The target is a bacterial acylneuraminate cytidylyltransferase: MRVVAIIQARMGSTRLPGKVLMPLSGVPVLEHVVQRVRACATVNEVVVATSNDVTDDVLADWCNRHEVEVFRGSLTDVLDRYYHCAERYSADAIVRITADCPAVDPLVIDGVVSAFLADSFDLFYLGGEFPDGLDCAVFSKEALSRAWREATLPSEREHVGPYITNHPEIFKIGQLIKFHGLSHHRWTLDEPRDLSFLQVIFSRLNASGTHIFHSEEVLQLLQREPEILNINGGIVRNEGLLKSVAADGEMG

The starting binder is a nanobody, numbered sequentially along its chain: QVQLVESGGGLVQAGDSLRLSCAASGLTSSTYDMGWFRQAPGREREFVASINRDGNPNYGTDSVKGRFAISRDNAKNTMYLQMNSLKPEDTAVYYCAAWDSGNPAFAKFYWGQGTQVTVSS

This is the structural model for those sequences.
Amino acid sequence: MRVVAIIQARMGSTRLPGKVLMPLSGVPVLEHVVQRVRACATVNEVVVATSNDVTDDVLADWCNRHEVEVFRGSLTDVLDRYYHCAERYSADAIVRITADCPAVDPLVIDGVVSAFLADSFDLFYLGGEFPDGLDCAVFSKEALSRAWREATLPSEREHVGPYITNHPEIFKIGQLIKFHGLSHHRWTLDEPRDLSFLQVIFSRLNASGTHIFHSEEVLQLLQREPEILNINGGIVRNEGLLKSVAADGEMG
Amino acid sequence: QVQLVESGGGLVQAGDSLRLSCAASGLTSSTYDMGWFRQAPGREREFVASINRDGNPNYGTDSVKGRFAISRDNAKNTMYLQMNSLKPEDTAVYYCAAWDSGNPAFAKFYWGQGTQVTVSS
């Protein structure tokens, strides 16, 4: 079974333009994500999926200069971009990663992928009360293809997974519950305060630039220095998803 | 199956307070997150606030921070939205929603029918 990790990335961001190429401890955010996903034992290929829009030419150029596989597709129809990227790279299973998660944990990704592969799942994802920024999900090619053909809601096209979870009668879905009580943690990059938080984490855990730290190390640091959580506390989680769900139109 | 019923809406004056309630049935409150959304006339529906199964709140845009407080009573399977210092801009139909406490990107959303809040200037 060929497992392809697709890292969706765009230069466009309302709150922090160009965030995926901003330096974090001297290394672009996207490079951190690529390196960390490449450290997964369960992933056969890593591809950055960006848009055809001219504003994302710089991402494609960056990928080419750094020998990172890049796919270009629809700016707004993220599900379409994922489907065609999966076709291009002959994926049997697709790992969805967003480029705003420079602290994504390869051990967590491997846990989700291994659980997906243990049976005939269509979707397996990290669930529960986990730190924002550890998100990952694994799709079967068959489920992704069906979602691509049939999804009509804005949230379904933008966030890839919701068509499948809206139809549990036809898809086999599972989740890995690994974290408890941590949903207020914010390890993602969407606001300038998030960059400040991540700069502290990376300076403490990856000062040399050669260590792939894991979520347990981050949690141990935050236990010792809980004031670090205040740097980006109180910021809305899943704002883009909740906005898309709000905009889906008629209530069910 | 799952039903969400909002109550507590009405007509009030600017500066007044209201408390919205959402009674849920057909789900186990300890396994679901809940939230409030609103839709003003001629505008798209927007996220207001959510609260996870452990009672940790999440608030929408700056316009509601410090004025609204979300809470839940798991024993009653009911969520509340305390709305203080109401402004005419808060006039909307307010919708209750619930979804599996896992990852909301992968959860089915259940919706109530909505309750009208009107704030006169």

At the starting site, the binder's framework covers a target helix bearing Leu242, Val245 and Ala246. Its CDR3 loop reaches target Leu123, Tyr125 and Thr165, while CDR2 meets target Ser183 and Arg237. All structures and binding outcomes here are computed, not measured.

Q: Is N52S with F109R an upgrade over the starting design?

A: No, it is a predicted downgrade, and both replacements are dropped. Binder Asn52 originally hydrogen-bonds to target Ser183, and binder Phe109 rests against target Leu242 and Val245. The candidate cannot be placed reliably. A charge may suit that hydrophobic patch poorly, but neither replacement is tested alone.

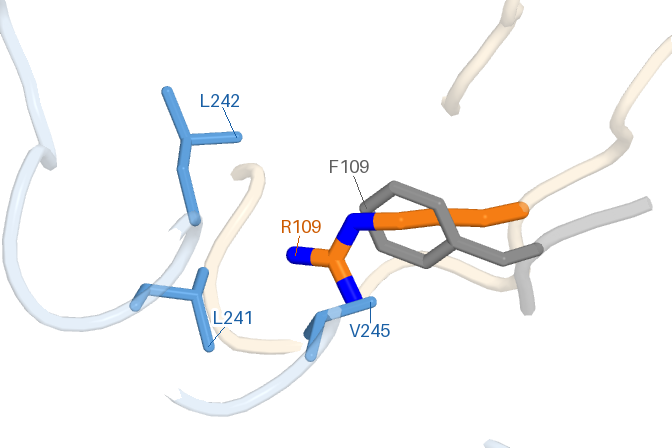
F109R, with the old side chain gray, the new one orange, and target Leu241, Leu242 and Val245 blue. These views use one predicted model apiece and draw its polar contacts as dashes; the text follows the consensus of the predictions, so the two can differ.

Q: With P57N and F106V, does the binder become less sticky?

A: No, it is predicted to be stickier, and both are kept. Binder position 57 has no lasting contact either way. Binder Val106 retains phenylalanine's contacts with target Leu123, Tyr125 and Thr165, but not Ala137 or Gly161. The binder shifts, bringing its Trp99 against target Leu242 and its Ala105 against target Arg96. The smaller side chain may let it settle differently, although removing proline could also matter.

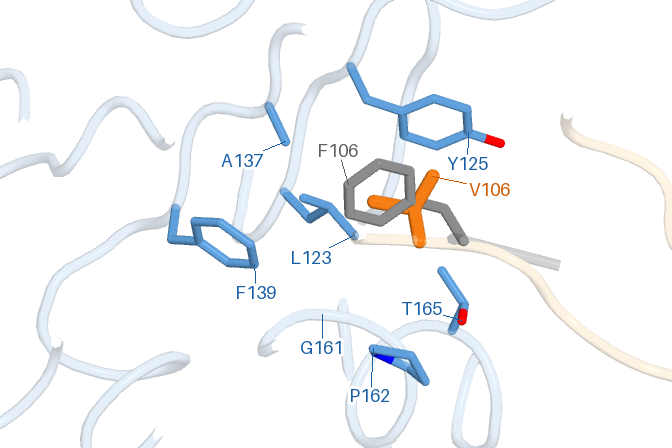
F106V beside target Leu123, Tyr125, Ala137, Gly161 and Thr165.

Q: Do S30L and N56W make the binder stick better?

A: No, modelled binding stays roughly where it was, so neither is kept. Binder position 30 loses a faint contact with target Glu129, while binder Trp56 lies against target His184, which asparagine only grazed. Binder Asn52 also regains its hydrogen bond to target Ser183. Added contacts do not necessarily improve a design.

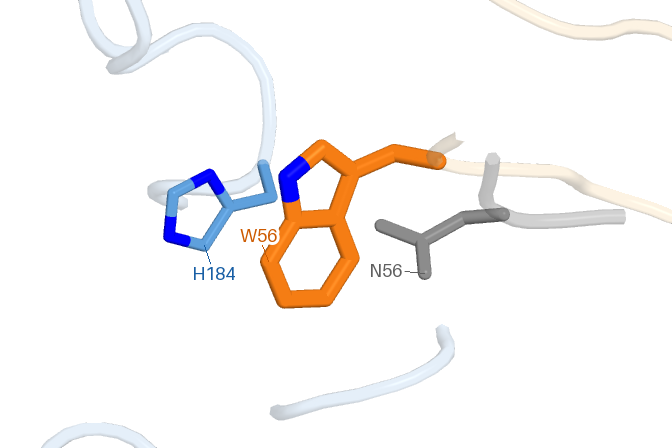
N56W beside target His184.

Q: Is G102K a favourable change for binding?

A: Yes, the prediction is favourable, and it is carried forward. Binder Gly102 makes a backbone hydrogen bond to target Asn238. Lysine instead lies against target Asp132 and hydrogen-bonds to the backbone of target Ser183. Its long, positive side chain plausibly suits this polar, acidic spot. Neighbouring binder Asn103 trades target Leu126, Phe130 and Cys136 for Asp135.

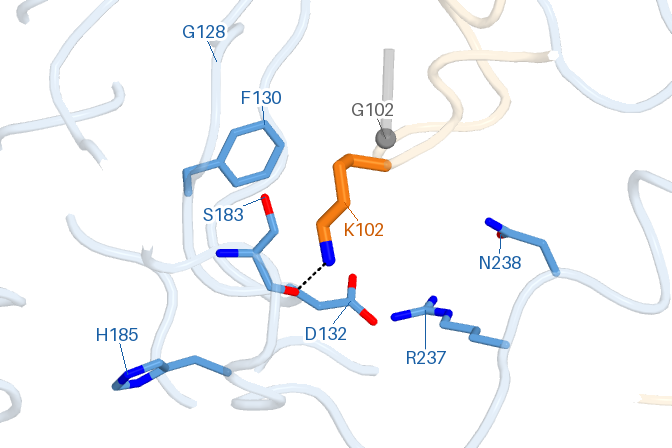
G102K among target Asp132, Ser183 and Asn238.

Q: Should the D54F candidate bind worse than the best design so far?

A: Yes, it is expected to bind worse, so binder Asp54 stays. Aspartate only brushes target His184, whereas phenylalanine presses against both that residue and target Ser183. Covering polar groups with a nonpolar ring may be costly, but the contacts alone do not explain the decline.

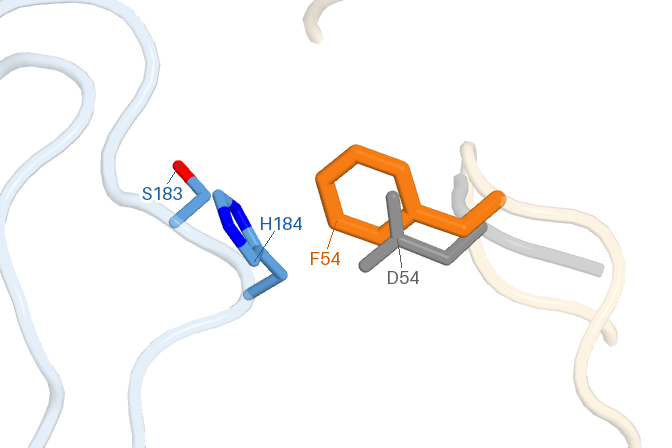
D54F beside target Ser183 and His184.

Q: Is W99D with N103L an upgrade over the best design so far?

A: No, it is a large predicted downgrade, and both are discarded. Beforehand, binder Trp99 covers target Leu242, and binder Asn103 hydrogen-bonds to target Arg96 and touches target Asp135. Afterwards, no dependable arrangement emerges. Offering a charge to leucine and a hydrocarbon to charged residues could each do harm, and their effects cannot be separated here.

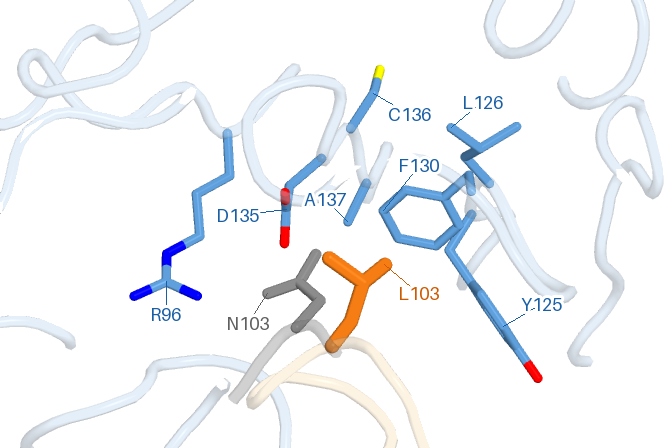
N103L near target Arg96, Leu126, Phe130 and Asp135.

Q: With A105S, does the binder become less sticky?

A: Yes, it is computed to be less sticky, so alanine stays. Binder Ala105 rests against target Arg96. Serine keeps that contact, adds a hydrogen bond to it, and pairs its backbone with that of target Gly161. These bonds may not repay the cost of pulling a hydroxyl away from water.

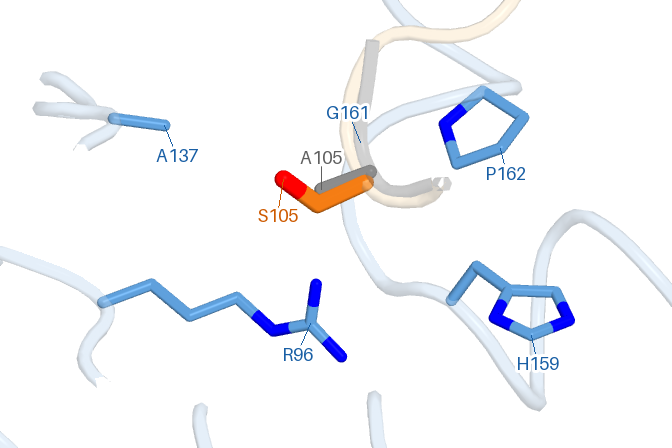
A105S near target Arg96, His159 and Gly161.

Q: Does N58T make the binder stick better?

A: No, it makes predicted binding worse and is dropped. Binder Asn58 hydrogen-bonds to target Glu239 at this stage, whereas threonine finds no stable partner, perhaps because it is shorter. New contacts from binder Glu44 and Arg45 to target Glu250 and Ala246, respectively, apparently do not compensate.

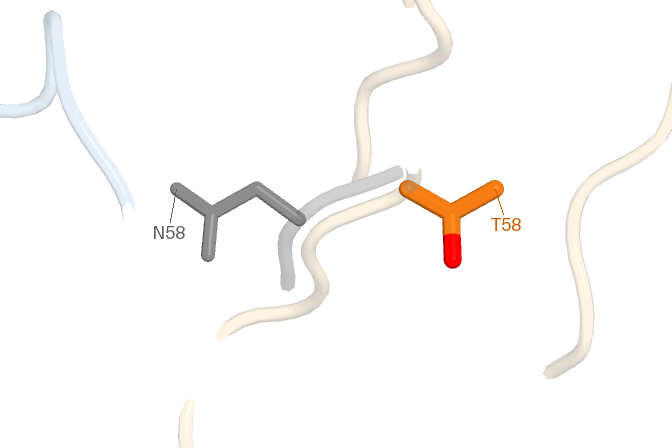
N58T, with the old binder laid onto the new pose and no target residue close enough to draw.

Q: Is S50H a favourable change for binding?

A: Yes, it is modelled as favourable and joins the best design so far. Binder Ser50 scarcely reaches target Leu242, while histidine sits against both Leu242 and Val236, suggesting that its ring fills a gap. Elsewhere, binder Arg45 meets target Ala246, binder Asn52 meets target Val236, and binder Arg53 forms a salt bridge with target Glu129.

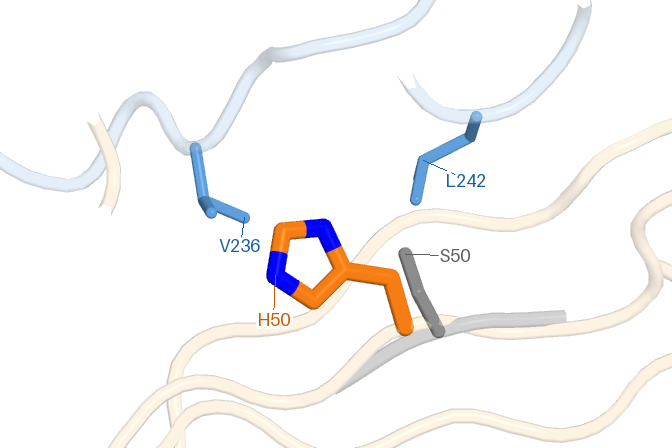
S50H beside target Val236 and Leu242.

Q: With binder His50 in place, should A105S bind worse than the best design so far?

A: Yes, it is predicted to bind worse and is again set aside. Serine adds a hydrogen bond to target Arg96 and bonds to the backbone of target His159, replacing alanine's backbone link to target Gly161. Binder Arg53 also loses its salt bridge. The repeated result suggests that a hydroxyl suits this position poorly.

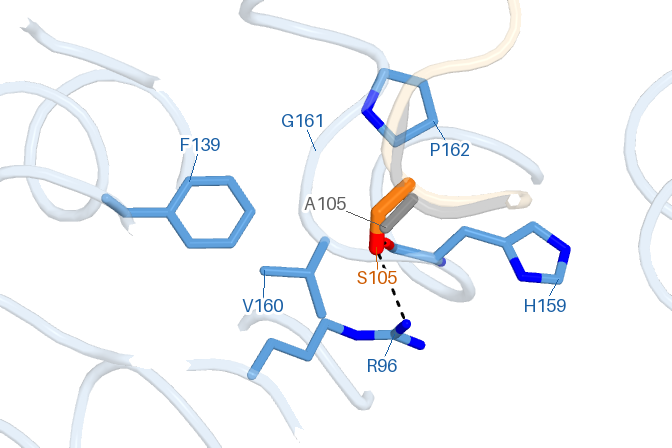
A105S among target Arg96, His159, Val160 and Gly161.

Q: Is N57I with V106Y an upgrade for binding?

A: No, the computed result is a large downgrade, and neither is kept. Binder position 57 only skims target Val236 either way. Binder Tyr106 extends beyond valine's partners, target Leu123 and Tyr125, to Ala137, Gly161 and Thr165. Meanwhile, binder Arg45, Asn52 and Asn58 lose contacts with target Ala246, Val236 and Arg237, respectively. The bulky ring may disturb the wider fit, though isoleucine could share the blame.

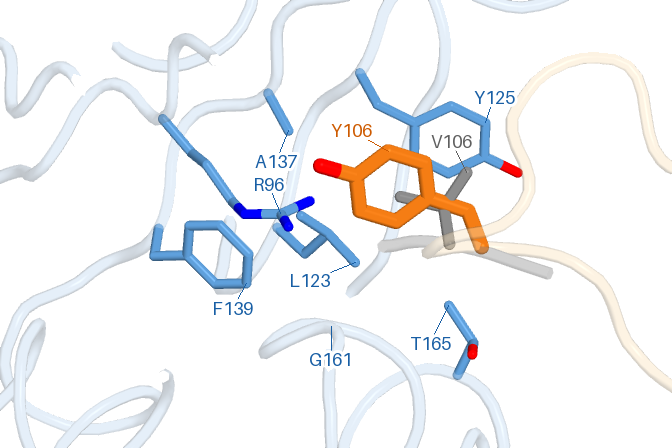
V106Y beside target Leu123, Tyr125, Ala137, Gly161 and Thr165.

Q: With D54F now added alongside binder His50, does the design become less sticky?

A: Yes, it is predicted to be less sticky, and aspartate remains. Phenylalanine again turns a glancing contact with target His184 into packing against target Ser183 and His184. This time, binder Arg45, Asn52 and Asn58 lose contacts. Since D54F also fares worse without those losses, a local mismatch with the polar surface seems plausible.

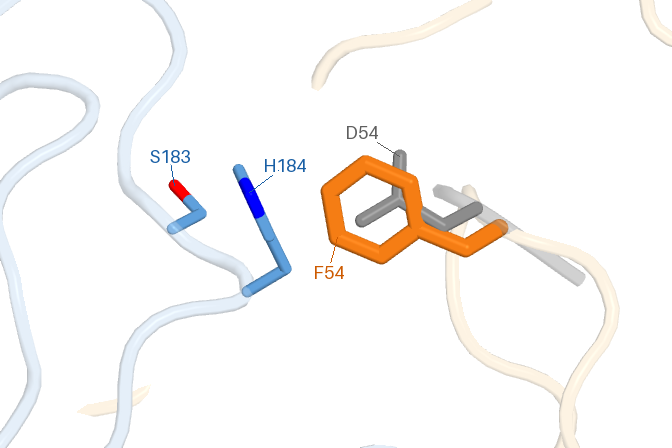
D54F next to target Ser183 and His184.

Q: Do N58D and A105I make the binder stick better?

A: Yes, they improve predicted binding, and both are kept. At binder position 58, a hydrogen bond to target Arg237 becomes a salt bridge with close packing. Binder Ile105 leaves alanine's partners, target Arg96 and Gly161, to lie against target Tyr125 and Thr165, its backbone hydrogen-bonding to the latter. The pose shifts, and binder Val106 loses target Leu123. Charge pairing, nonpolar packing or both could account for the gain.

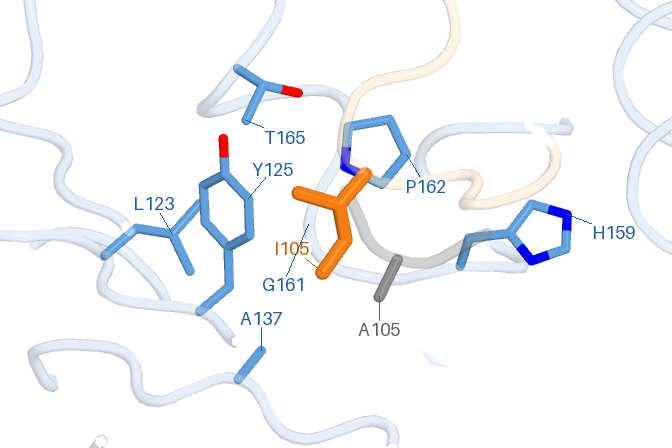
A105I near target Tyr125, Gly161 and Thr165.

Q: Is K102L a favourable change for binding?

A: No, the prediction is unfavourable, so binder Lys102 stays. Leucine preserves a backbone hydrogen bond to target Asn238, but its side chain cannot reproduce lysine's bond to target Ser183. It leans on target Arg237 instead, and binder Asp58 loses its salt bridge there. Losing these polar links probably outweighs the new packing.

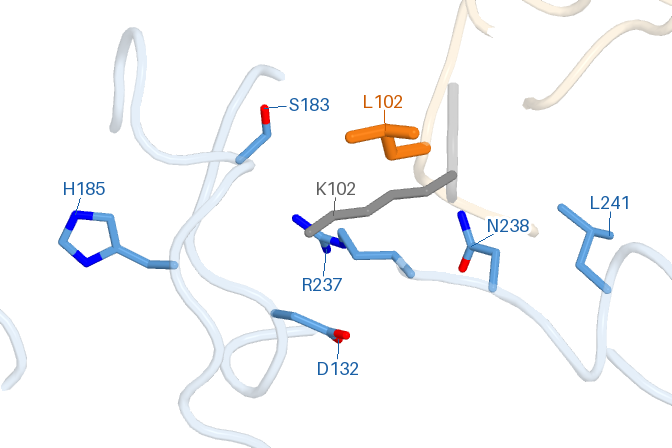
K102L among target Asp132, Ser183, Arg237 and Asn238.

Q: Which design is best overall?

A: The one carrying S50H, P57N, N58D, G102K, A105I and F106V, which is predicted to bind far better than the start: QVQLVESGGGLVQAGDSLRLSCAASGLTSSTYDMGWFRQAPGREREFVAHINRDGNNDYGTDSVKGRFAISRDNAKNTMYLQMNSLKPEDTAVYYCAAWDSKNPIVAKFYWGQGTQVTVSS

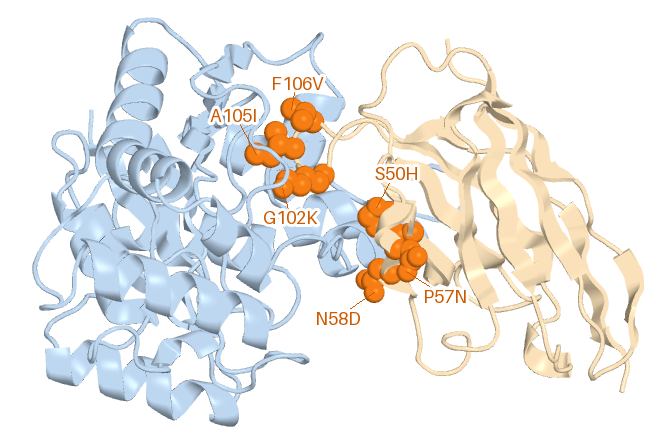
The whole final complex, with the target pale blue, the binder pale orange, and side chains that differ from the start as orange spheres.

Q: What does this target want from a binder?

A: The predictions favour aromatic cover for the target helix around Leu242 and Val245, supplied by binder Phe37, Phe47, His50, Trp99, Phe109 and Trp111. Of these, only His50 is tested alone.

At the target's polar loops, they favour a long hydrogen-bond donor at binder position 102, where lysine beats glycine and leucine, and aspartate at binder position 58, facing target Arg237. Near target Tyr125 and Thr165, they favour branched aliphatic side chains, binder Ile105 and Val106. Support for Asp58, Ile105 and Val106 comes from paired replacements.

On the binder, the predictions argue against Phe54, Thr58, Leu102 and Ser105. Paired candidates also caution, less certainly, against charge at 99 or 109, leucine at 103 and a large ring at 106. A replacement is best judged across the whole interface, since extra local contacts often accompany weaker predicted binding.